Helical minibinder against an ead/Ea22-like family protein

The surface that the binder covers lies mostly along the target's helices. It is largely greasy, built from leucine, isoleucine, valine, methionine and alanine side chains, with a few aromatic rings among them. Arginines and an asparagine add polar points, and loop segments close off the edges. The target is an ead/Ea22-like family protein from Edwardsiella piscicida, and the sequence shown may be one domain of it. The binder is an 80-residue minibinder of three helices. Every structure and every binding outcome described here comes from a structure prediction model; none has been measured.

Target sequence: MSQVDKQALREAALNAKIAGEAPVMHFDQRIDALNSFTKLLTPATVIALLDENEALVCANSAQGDHINQLQDRIDTLEKCNAELGKYAGGLETMADNAREALDAVLSSGEVQRECVIDMLRRGLNNQPQYDVESQEGKA

Starting binder sequence: GESLLEQINDLMDEIEDGDADDDEALVELFQLVVEYLEEFEDALDDEDDDIEFVELAREVSEEIIQIFEFMIRYLEAQIQ

The predicted pose of the binder on its target:
Amino acid sequence: MSQVDKQALREAALNAKIAGEAPVMHFDQRIDALNSFTKLLTPATVIALLDENEALVCANSAQGDHINQLQDRIDTLEKCNAELGKYAGGLETMADNAREALDAVLSSGEVQRECVIDMLRRGLNNQPQYDVESQEGKA
Amino acid sequence: GESLLEQINDLMDEIEDGDADDDEALVELFQLVVEYLEEFEDALDDEDDDIEFVELAREVSEEIIQIFEFMIRYLEAQIQ
């Protein structure tokens, strides 16, 4: 089926509408305008326009579904990023304290158990735990 | 059963109470934390690369592991 010339069809339809609405127009001009439109508006042309409309509606619906999927992924990533940020903050505290403990060992030659315990409690128990199980459901 | 974090907390309580007061207990504690951090890093490998804090969390975790592995080696040399 040939591609529909929508501009030509629109122009012929407009001319036919004017011819049907004009209070004074020569009969031959009215008939010529109506015939030009009817020549272009065939059953095949109507079917092609309806098929194109249906395809565009389907495409818009598919794009809407894709947008929703992307929004859901963004929401999931934002939640995961917030959880990791809290957990990373706890790890940064532990790293700071671990560096201090290392410096103490290099200076004194002794690992102090109270310092180790304080370091680990500050780093591990003051932040929300990263939950591996909740992350596995995100695909 | 018992999660690594629960095991770490139980061992810390034992060391504070004096029930586990030798260098072997500290070695075990550092080993448990290294295991915990390695499990955490494995979980990070499953995350989307676009998550901003994944790289930071991995880098910090690896630094802590390196420090604790040094402490383990140091203590093990003292035990010998």

In the starting model, the binder's first helix sets Met12 and Ile15 against the target's Ile117, while Asp13 and Glu16 form salt bridges with the target's Arg121. The second helix brings Phe30 to Val116, Leu29 and Val33 to Leu120, and Phe40 to Tyr87, Leu91 and Tyr130. The third helix lays Ile64, Ile67, Phe68, Phe70 and Met71 along a greasy stretch running from Leu91 to Leu106, and Tyr74 reaches Val105 and Gly109. This design is the first incumbent. Each mutant below is made from the incumbent of the moment and compared with it.

The first mutant carries three substitutions: glutamate 47 to lysine, glutamate 63 to leucine and phenylalanine 68 to tyrosine. The triple variant is predicted to bind the target much worse, and the incumbent stays. Before the change, Glu47 hydrogen-bonds to the target's Tyr130, Glu63 pairs with Arg99, and Phe68 sits against Met94, Met119 and Leu120. The model finds no placement it trusts for the mutant, so there are no new contacts to read. One possible reason is that tyrosine puts a polar hydroxyl into a greasy spot, but the three substitutions cannot be separated.

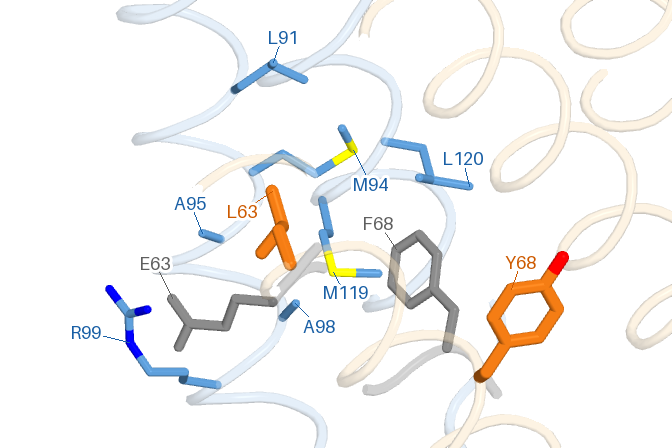
Close-up of phenylalanine 68 to tyrosine and glutamate 63 to leucine, old side chains gray, new ones orange and target residues blue, including Met94, Arg99, Met119 and Leu120, with the variant laid onto the earlier design's pose. Dashes in these pictures mark polar contacts in a single prediction; the text counts only contacts that most of the models share.

The next mutant combines phenylalanine 30 to tyrosine, glutamate 47 to threonine and glutamate 52 to threonine. Following these substitutions, the target is predicted to be bound much worse than by the incumbent, which is kept. Phe30 rests on Val116, Glu47 bonds to Tyr130, and the backbone of residue 52 hydrogen-bonds to Asn81. Again no reliable pose emerges. The added hydroxyl at position 30 may sit poorly beside a valine, though either threonine could also contribute.

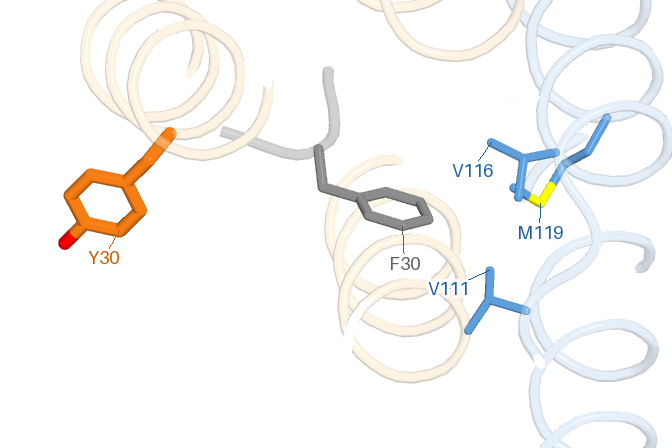
Close-up of phenylalanine 30 to tyrosine near the target's Val111, Val116 and Met119, with the variant laid onto the earlier design's pose.

Now methionine 12 goes to aspartate, leucine 26 to tryptophan and tyrosine 36 to leucine. Relative to the incumbent, these substitutions are predicted to make the binder a much poorer binder of the target, so nothing is carried forward. Met12 lies over Ile117, Leu120 and Arg121; Leu26 touches Arg113; Tyr36 bonds to Tyr87 and leans on Leu124. The mutant's position on the target is left unresolved. Aspartate at position 12 would bring a charge to the greasy Ile117 and Leu120, a likely cost even with Arg121 close by, but the other two changes may matter as much.

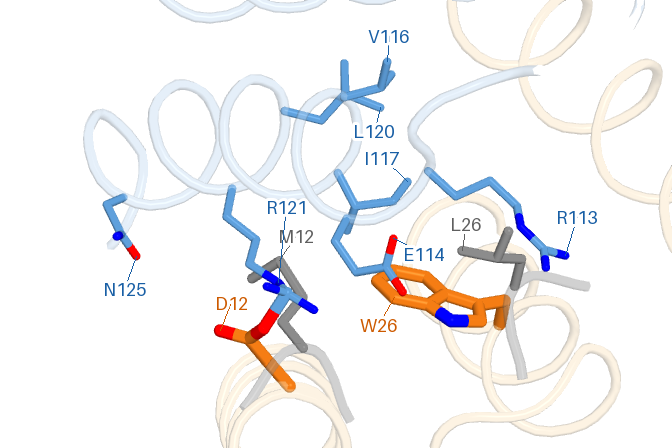
Close-up of methionine 12 to aspartate and leucine 26 to tryptophan, with the target's Arg113, Ile117, Leu120 and Arg121 among the residues drawn.

Another mutant pairs glutamate 63 to arginine with phenylalanine 68 to leucine. If these substitutions were made, binding to the target would probably be untouched, by the model's estimate, and the incumbent stays. Arg63 gives up the salt bridge with Arg99 and finds no steady partner, as expected when two positive charges meet. Leu68 keeps only a light touch on Met119. Elsewhere, Tyr36 loses its bond to Tyr87 and Phe40 its contact with the same residue, while Val54 gains Leu84. The listed losses outnumber the gains, so the contacts do not explain why the result is level.

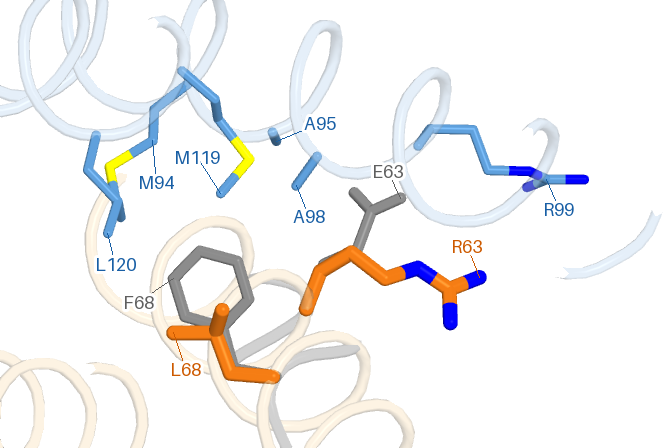
Close-up of phenylalanine 68 to leucine and glutamate 63 to arginine, with the target's Met94, Arg99, Met119 and Leu120 among the residues drawn.

Leucine 5 to phenylalanine is then tried together with phenylalanine 68 to leucine. According to the prediction, the pair makes the binder no better or worse at holding the target, and the incumbent is unchanged. Phe5 rests on Leu124 just as Leu5 does, and Leu68 again only grazes Met119. Asp50 gains a salt bridge with Arg73 and a contact with Leu77, while Tyr36 loses its bond to Tyr87 and Tyr74 its contact with Val111. Both side chains at position 5 are greasy, which may be why the exchange there costs little.

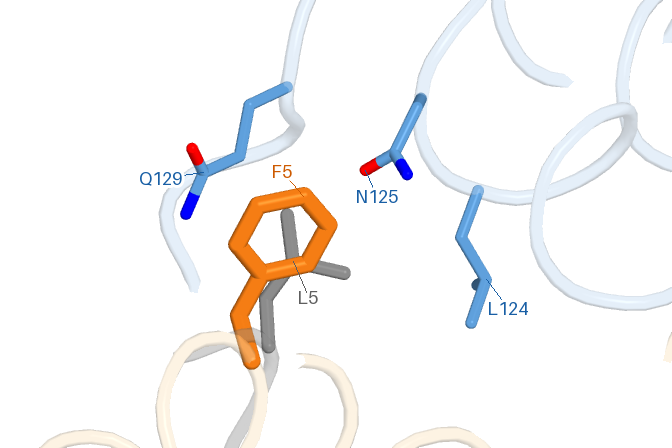
Close-up of leucine 5 to phenylalanine beside the target's Leu124, Asn125 and Gln129.

The following mutant has leucine 26 to phenylalanine and isoleucine 64 to leucine. This variant is predicted to bind the target better, and both substitutions enter the new incumbent. Phe26 keeps Arg113 and adds Ile117. Leu64 holds Met94 and Ala95 but lets go of Leu91. Ile8 now meets Leu124, and Leu56 meets Glu92. The larger ring at position 26 probably covers more greasy surface, though the model does not show how much each substitution gives.

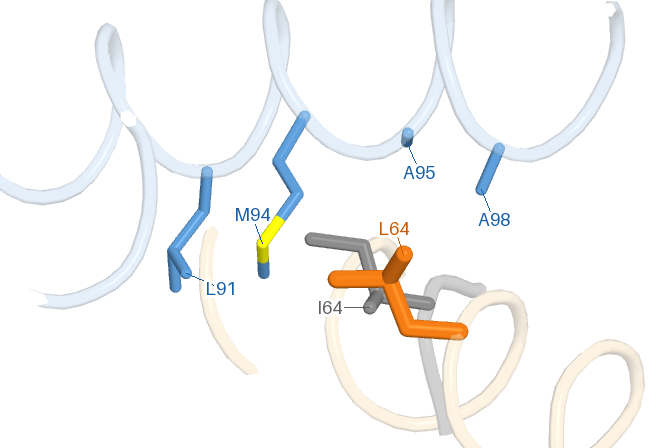
Close-up of isoleucine 64 to leucine against the target's Leu91, Met94, Ala95 and Ala98.

On this new background, leucine 29 goes to phenylalanine and phenylalanine 40 to histidine. Following the two substitutions, the target is predicted to be bound much worse than by the incumbent, which remains. Leu29 sits on Leu120, and Phe40 lies against Tyr87 and Leu91. The model cannot place the mutant with any assurance. Histidine is more polar than phenylalanine and may suit Leu91 less, but the bulkier residue at position 29 is an equally open suspect.

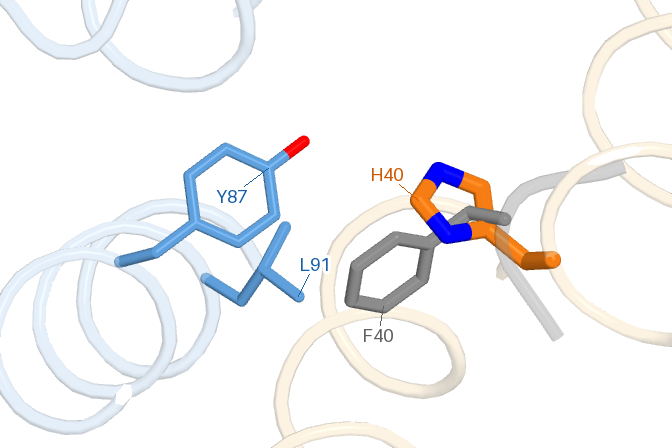
Close-up of phenylalanine 40 to histidine at the target's Tyr87 and Leu91, with the variant laid onto the earlier design's pose.

Phenylalanine 40 to leucine is tested alone. Relative to the incumbent, it is predicted to make the binder a much poorer binder of the target, and the phenylalanine stays. With a single substitution, the loss belongs to this position. Leucine is still greasy but has no aromatic ring, so the flat ring facing Tyr87 and Leu91 is probably what counts. The mutant's own contacts are unknown, since its modelled pose is not trustworthy.

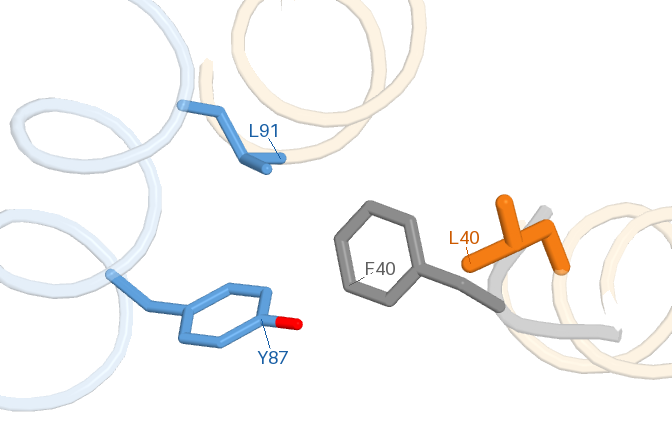
Close-up of phenylalanine 40 to leucine at the target's Tyr87 and Leu91, with the variant laid onto the earlier design's pose.

Leucine 29 to proline comes with leucine 44 to isoleucine. If these substitutions were made, binding to the target would probably be badly compromised, and the incumbent holds. Leu29 covers Leu120 and Leu44 covers Leu84, both from the second helix. No dependable complex is modelled for the mutant. Proline tends to break or kink a helix, which is the likelier trouble, although isoleucine 44 is not cleared.

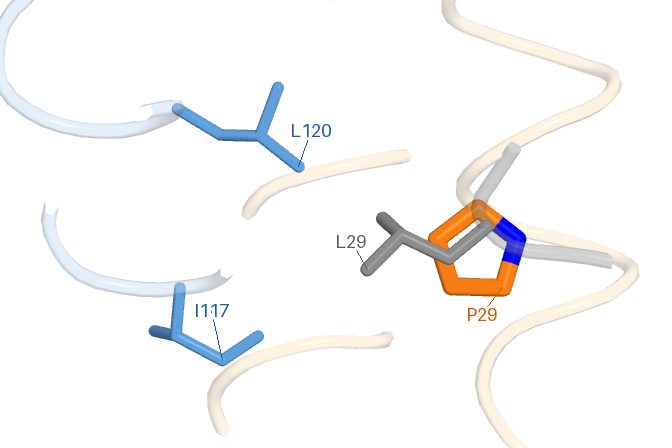
Close-up of leucine 29 to proline near the target's Ile117 and Leu120, with the variant laid onto the earlier design's pose.

Three substitutions come next: aspartate 50 to glycine, phenylalanine 68 to leucine and tyrosine 74 to phenylalanine. According to the prediction, they make the binder much worse at holding the target, and none is kept. Asp50 has no steady contact in this incumbent. Phe68 covers Met119 and Leu120, and Tyr74 touches Val105 and Gly109 while its side chain bonds to the backbone of Gly109. The mutant yields no pose worth reading. Leucine 68 is level in two earlier pairs, so the lost hydroxyl at position 74 is a reasonable suspect, but only that.

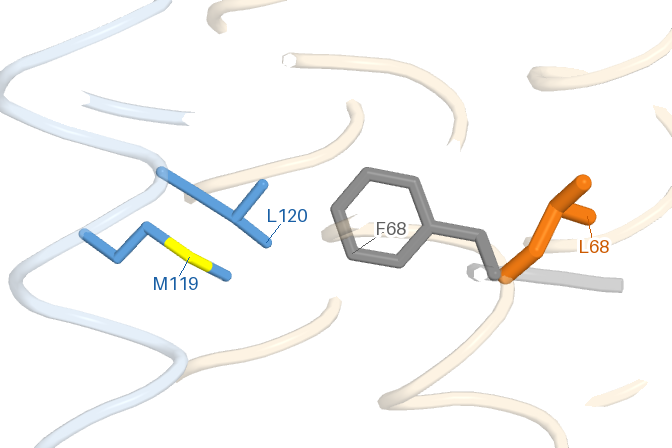
Close-up of phenylalanine 68 to leucine by the target's Met119 and Leu120, with the variant laid onto the earlier design's pose.

Methionine 71 to isoleucine stands alone. The variant is predicted to bind the target much worse, and methionine remains. Met71 reaches Ala101, Leu102 and Val105 from the third helix. Isoleucine is equally greasy but shorter and stiffer, so it may not fill the same space. The model offers no secure pose to confirm this.

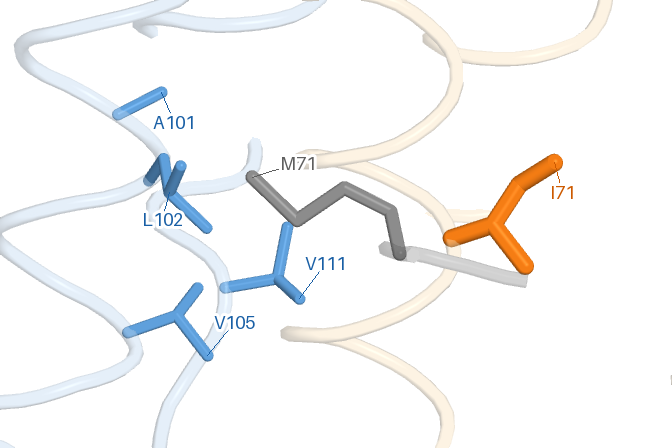
Close-up of methionine 71 to isoleucine near the target's Ala101, Leu102, Val105 and Val111, with the variant laid onto the earlier design's pose.

Phenylalanine 53 to asparagine is another single substitution. Following it, the target is predicted to be bound better than by the incumbent, and asparagine 53 is carried forward. Phe53 rests on Asn81, Leu84 and Gly85. Asn53 keeps all three contacts and adds hydrogen bonds with Asn81, from its backbone and from its side chain, the latter reaching both the side chain and the backbone of Asn81. Asp48 also gains a salt bridge with Arg73, while Leu56 loses Glu92. A polar side chain probably suits a polar neighbour better here than a greasy ring does.

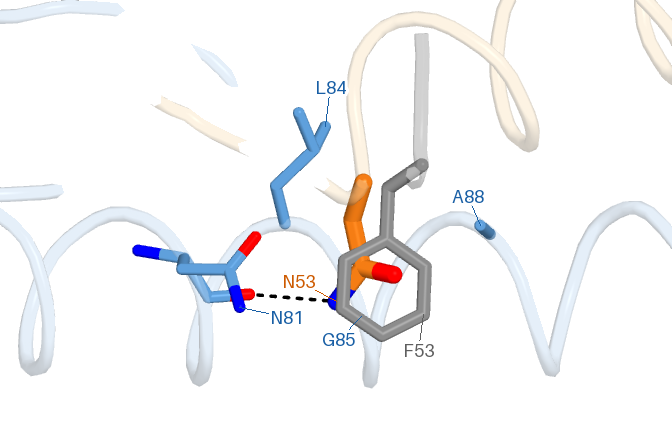
Close-up of phenylalanine 53 to asparagine at the target's Asn81, Leu84, Gly85 and Ala88.

Isoleucine 51 to asparagine is paired with leucine 64 to alanine. Relative to the incumbent, the pair is predicted to make the binder a much poorer binder of the target, and both are dropped. Asn51 bonds to Asn81 but leaves Leu77 and Cys80. Ala64 keeps only a faint contact with Ala95, losing Leu91 and Met94. Leu44 also parts from Leu84, and Asp48 from Arg73 and Leu77, against one gain, Ala57 on Ala88. The shared loss of greasy cover is the likely reason.

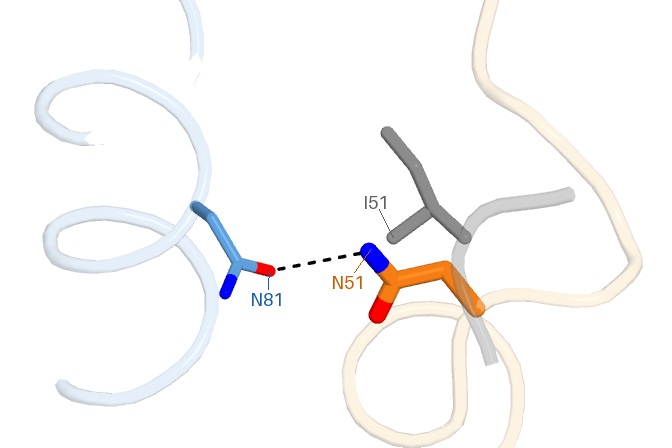
Close-up of isoleucine 51 to asparagine beside the target's Asn81, with the old binder laid onto the new pose.

A triple mutant follows: glutamate 16 to glutamine, glutamate 47 to leucine and alanine 57 to glycine. If these substitutions were made, binding to the target would probably be improved, so all three join the incumbent. Gln16 still covers Ile117 and trades the salt bridge with Arg121 for a hydrogen bond. Leu47 gives up Tyr130 for a slight touch on Leu84, and Gly57 exchanges Leu84 for a slight touch on Ala88. Elsewhere, Ser3 and Leu5 reach Gln129, and the Tyr36 side chain bonds to the backbone of Pro128. These gains at the edge may outweigh the local losses, but no single substitution can be credited.

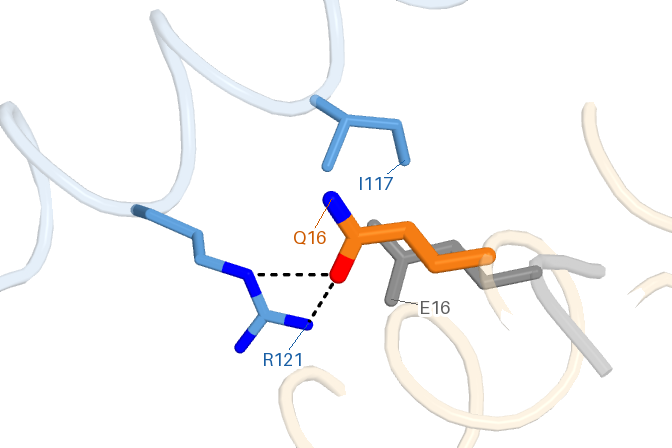
Close-up of glutamate 16 to glutamine at the target's Ile117 and Arg121.

Tyrosine 36 to asparagine is made alone. According to the prediction, it makes the binder much worse at holding the target, and the tyrosine is retained. Tyr36 leans on Leu124 and Tyr130 as well as bonding to the backbone of Pro128. Asparagine is polar but small and has no ring, so it probably cannot supply that greasy contact. The model gives no firm pose for it.

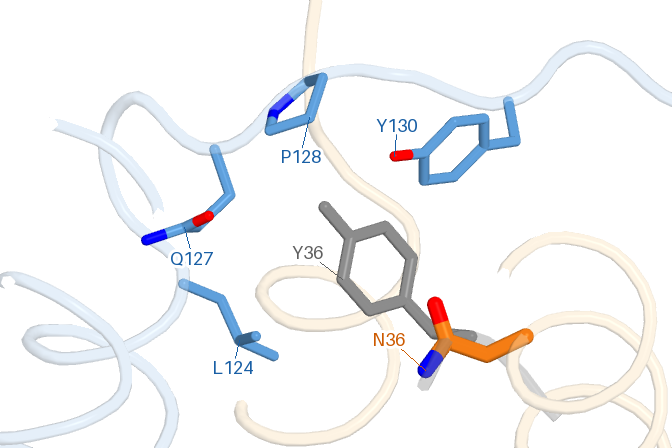
Close-up of tyrosine 36 to asparagine near the target's Leu124, Gln127, Pro128 and Tyr130, with the variant laid onto the earlier design's pose.

Leucine 4 to phenylalanine is also a lone substitution. The variant is predicted to bind the target much worse, and leucine stays. Leu4 makes only slight contact with Tyr130, and Phe4 makes no steady contact at all. The whole modelled pose differs from the incumbent's, and the local contacts do not explain why.

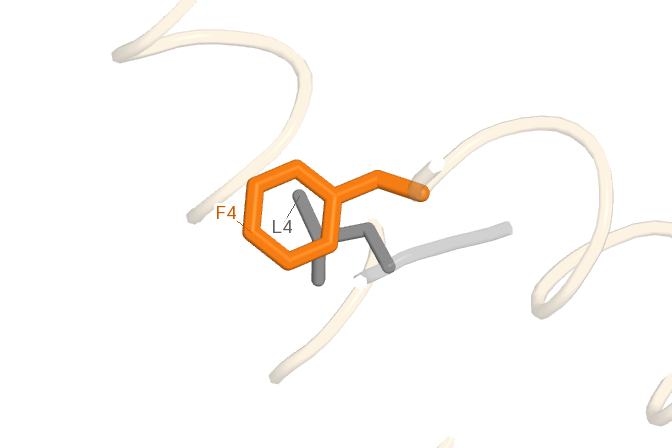
Close-up of leucine 4 to phenylalanine, with the old binder laid onto the new pose and no target residue close enough to be drawn.

Tyrosine 36 to methionine is combined with leucine 37 to isoleucine. Following these substitutions, the target is predicted to be bound much worse than by the incumbent, which is not replaced. Tyr36 has the contacts just described, and Leu37 sits on Leu91. Methionine is greasy but lacks both ring and hydroxyl, a likely weakness at position 36. The part played by isoleucine 37 is unknown, as the mutant has no reliable placement.

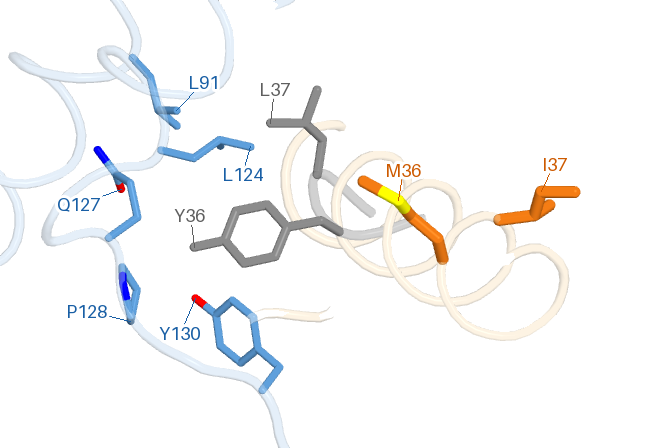
Close-up of tyrosine 36 to methionine and leucine 37 to isoleucine, with the target's Leu91, Leu124, Pro128 and Tyr130 among the residues drawn and the variant laid onto the earlier design's pose.

The overall best is therefore the incumbent carrying phenylalanine 26, leucine 64, asparagine 53, glutamine 16, leucine 47 and glycine 57. It is predicted to bind much better than the starting design, and its modelled interface is confident.

Final binder sequence: GESLLEQINDLMDEIQDGDADDDEAFVELFQLVVEYLEEFEDALDDLDDDIENVELGREVSEELIQIFEFMIRYLEAQIQ

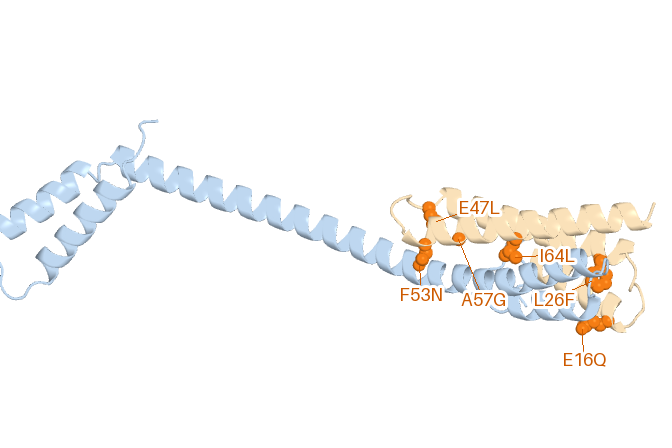
The whole final complex, target pale blue and binder pale orange, with the side chains that differ from the start shown as orange spheres.

What this target wants, as far as the predictions go, is a binder with a well-fitted greasy face and polar groups placed at its edges. The clearest evidence comes from single substitutions. Position 40 favors phenylalanine against Tyr87 and Leu91, and leucine does not replace it. Position 71 favors methionine over isoleucine beside Ala101, Leu102 and Val105. Position 36 favors tyrosine, which offers a ring to Leu124 and Tyr130 and a hydrogen bond to the backbone of Pro128; asparagine fails alone, and leucine and methionine fail in company. Position 53 favors asparagine, which answers the target's Asn81. Leucine 4 is best left alone, for reasons the contacts do not show.

Other lessons are less certain because substitutions came together. Phenylalanine 26 and leucine 64 appear in a favored pair, and cutting position 64 down to alanine belongs to a losing one. Position 68 tolerates leucine in two pairs, while tyrosine there appears only in a losing group. The salt bridge from Glu63 to Arg99 seems dispensable, since arginine 63 is level in its pair. Glutamine 16 can keep hold of Arg121 without a charge. Ile67 and Phe70 cover Leu102 in the final model but are untested.

The predictions advise against proline within the second helix, against a charge placed over Ile117 and Leu120, and against trading the greasy cover on Leu77, Cys80, Leu91 and Met94 for small or polar side chains.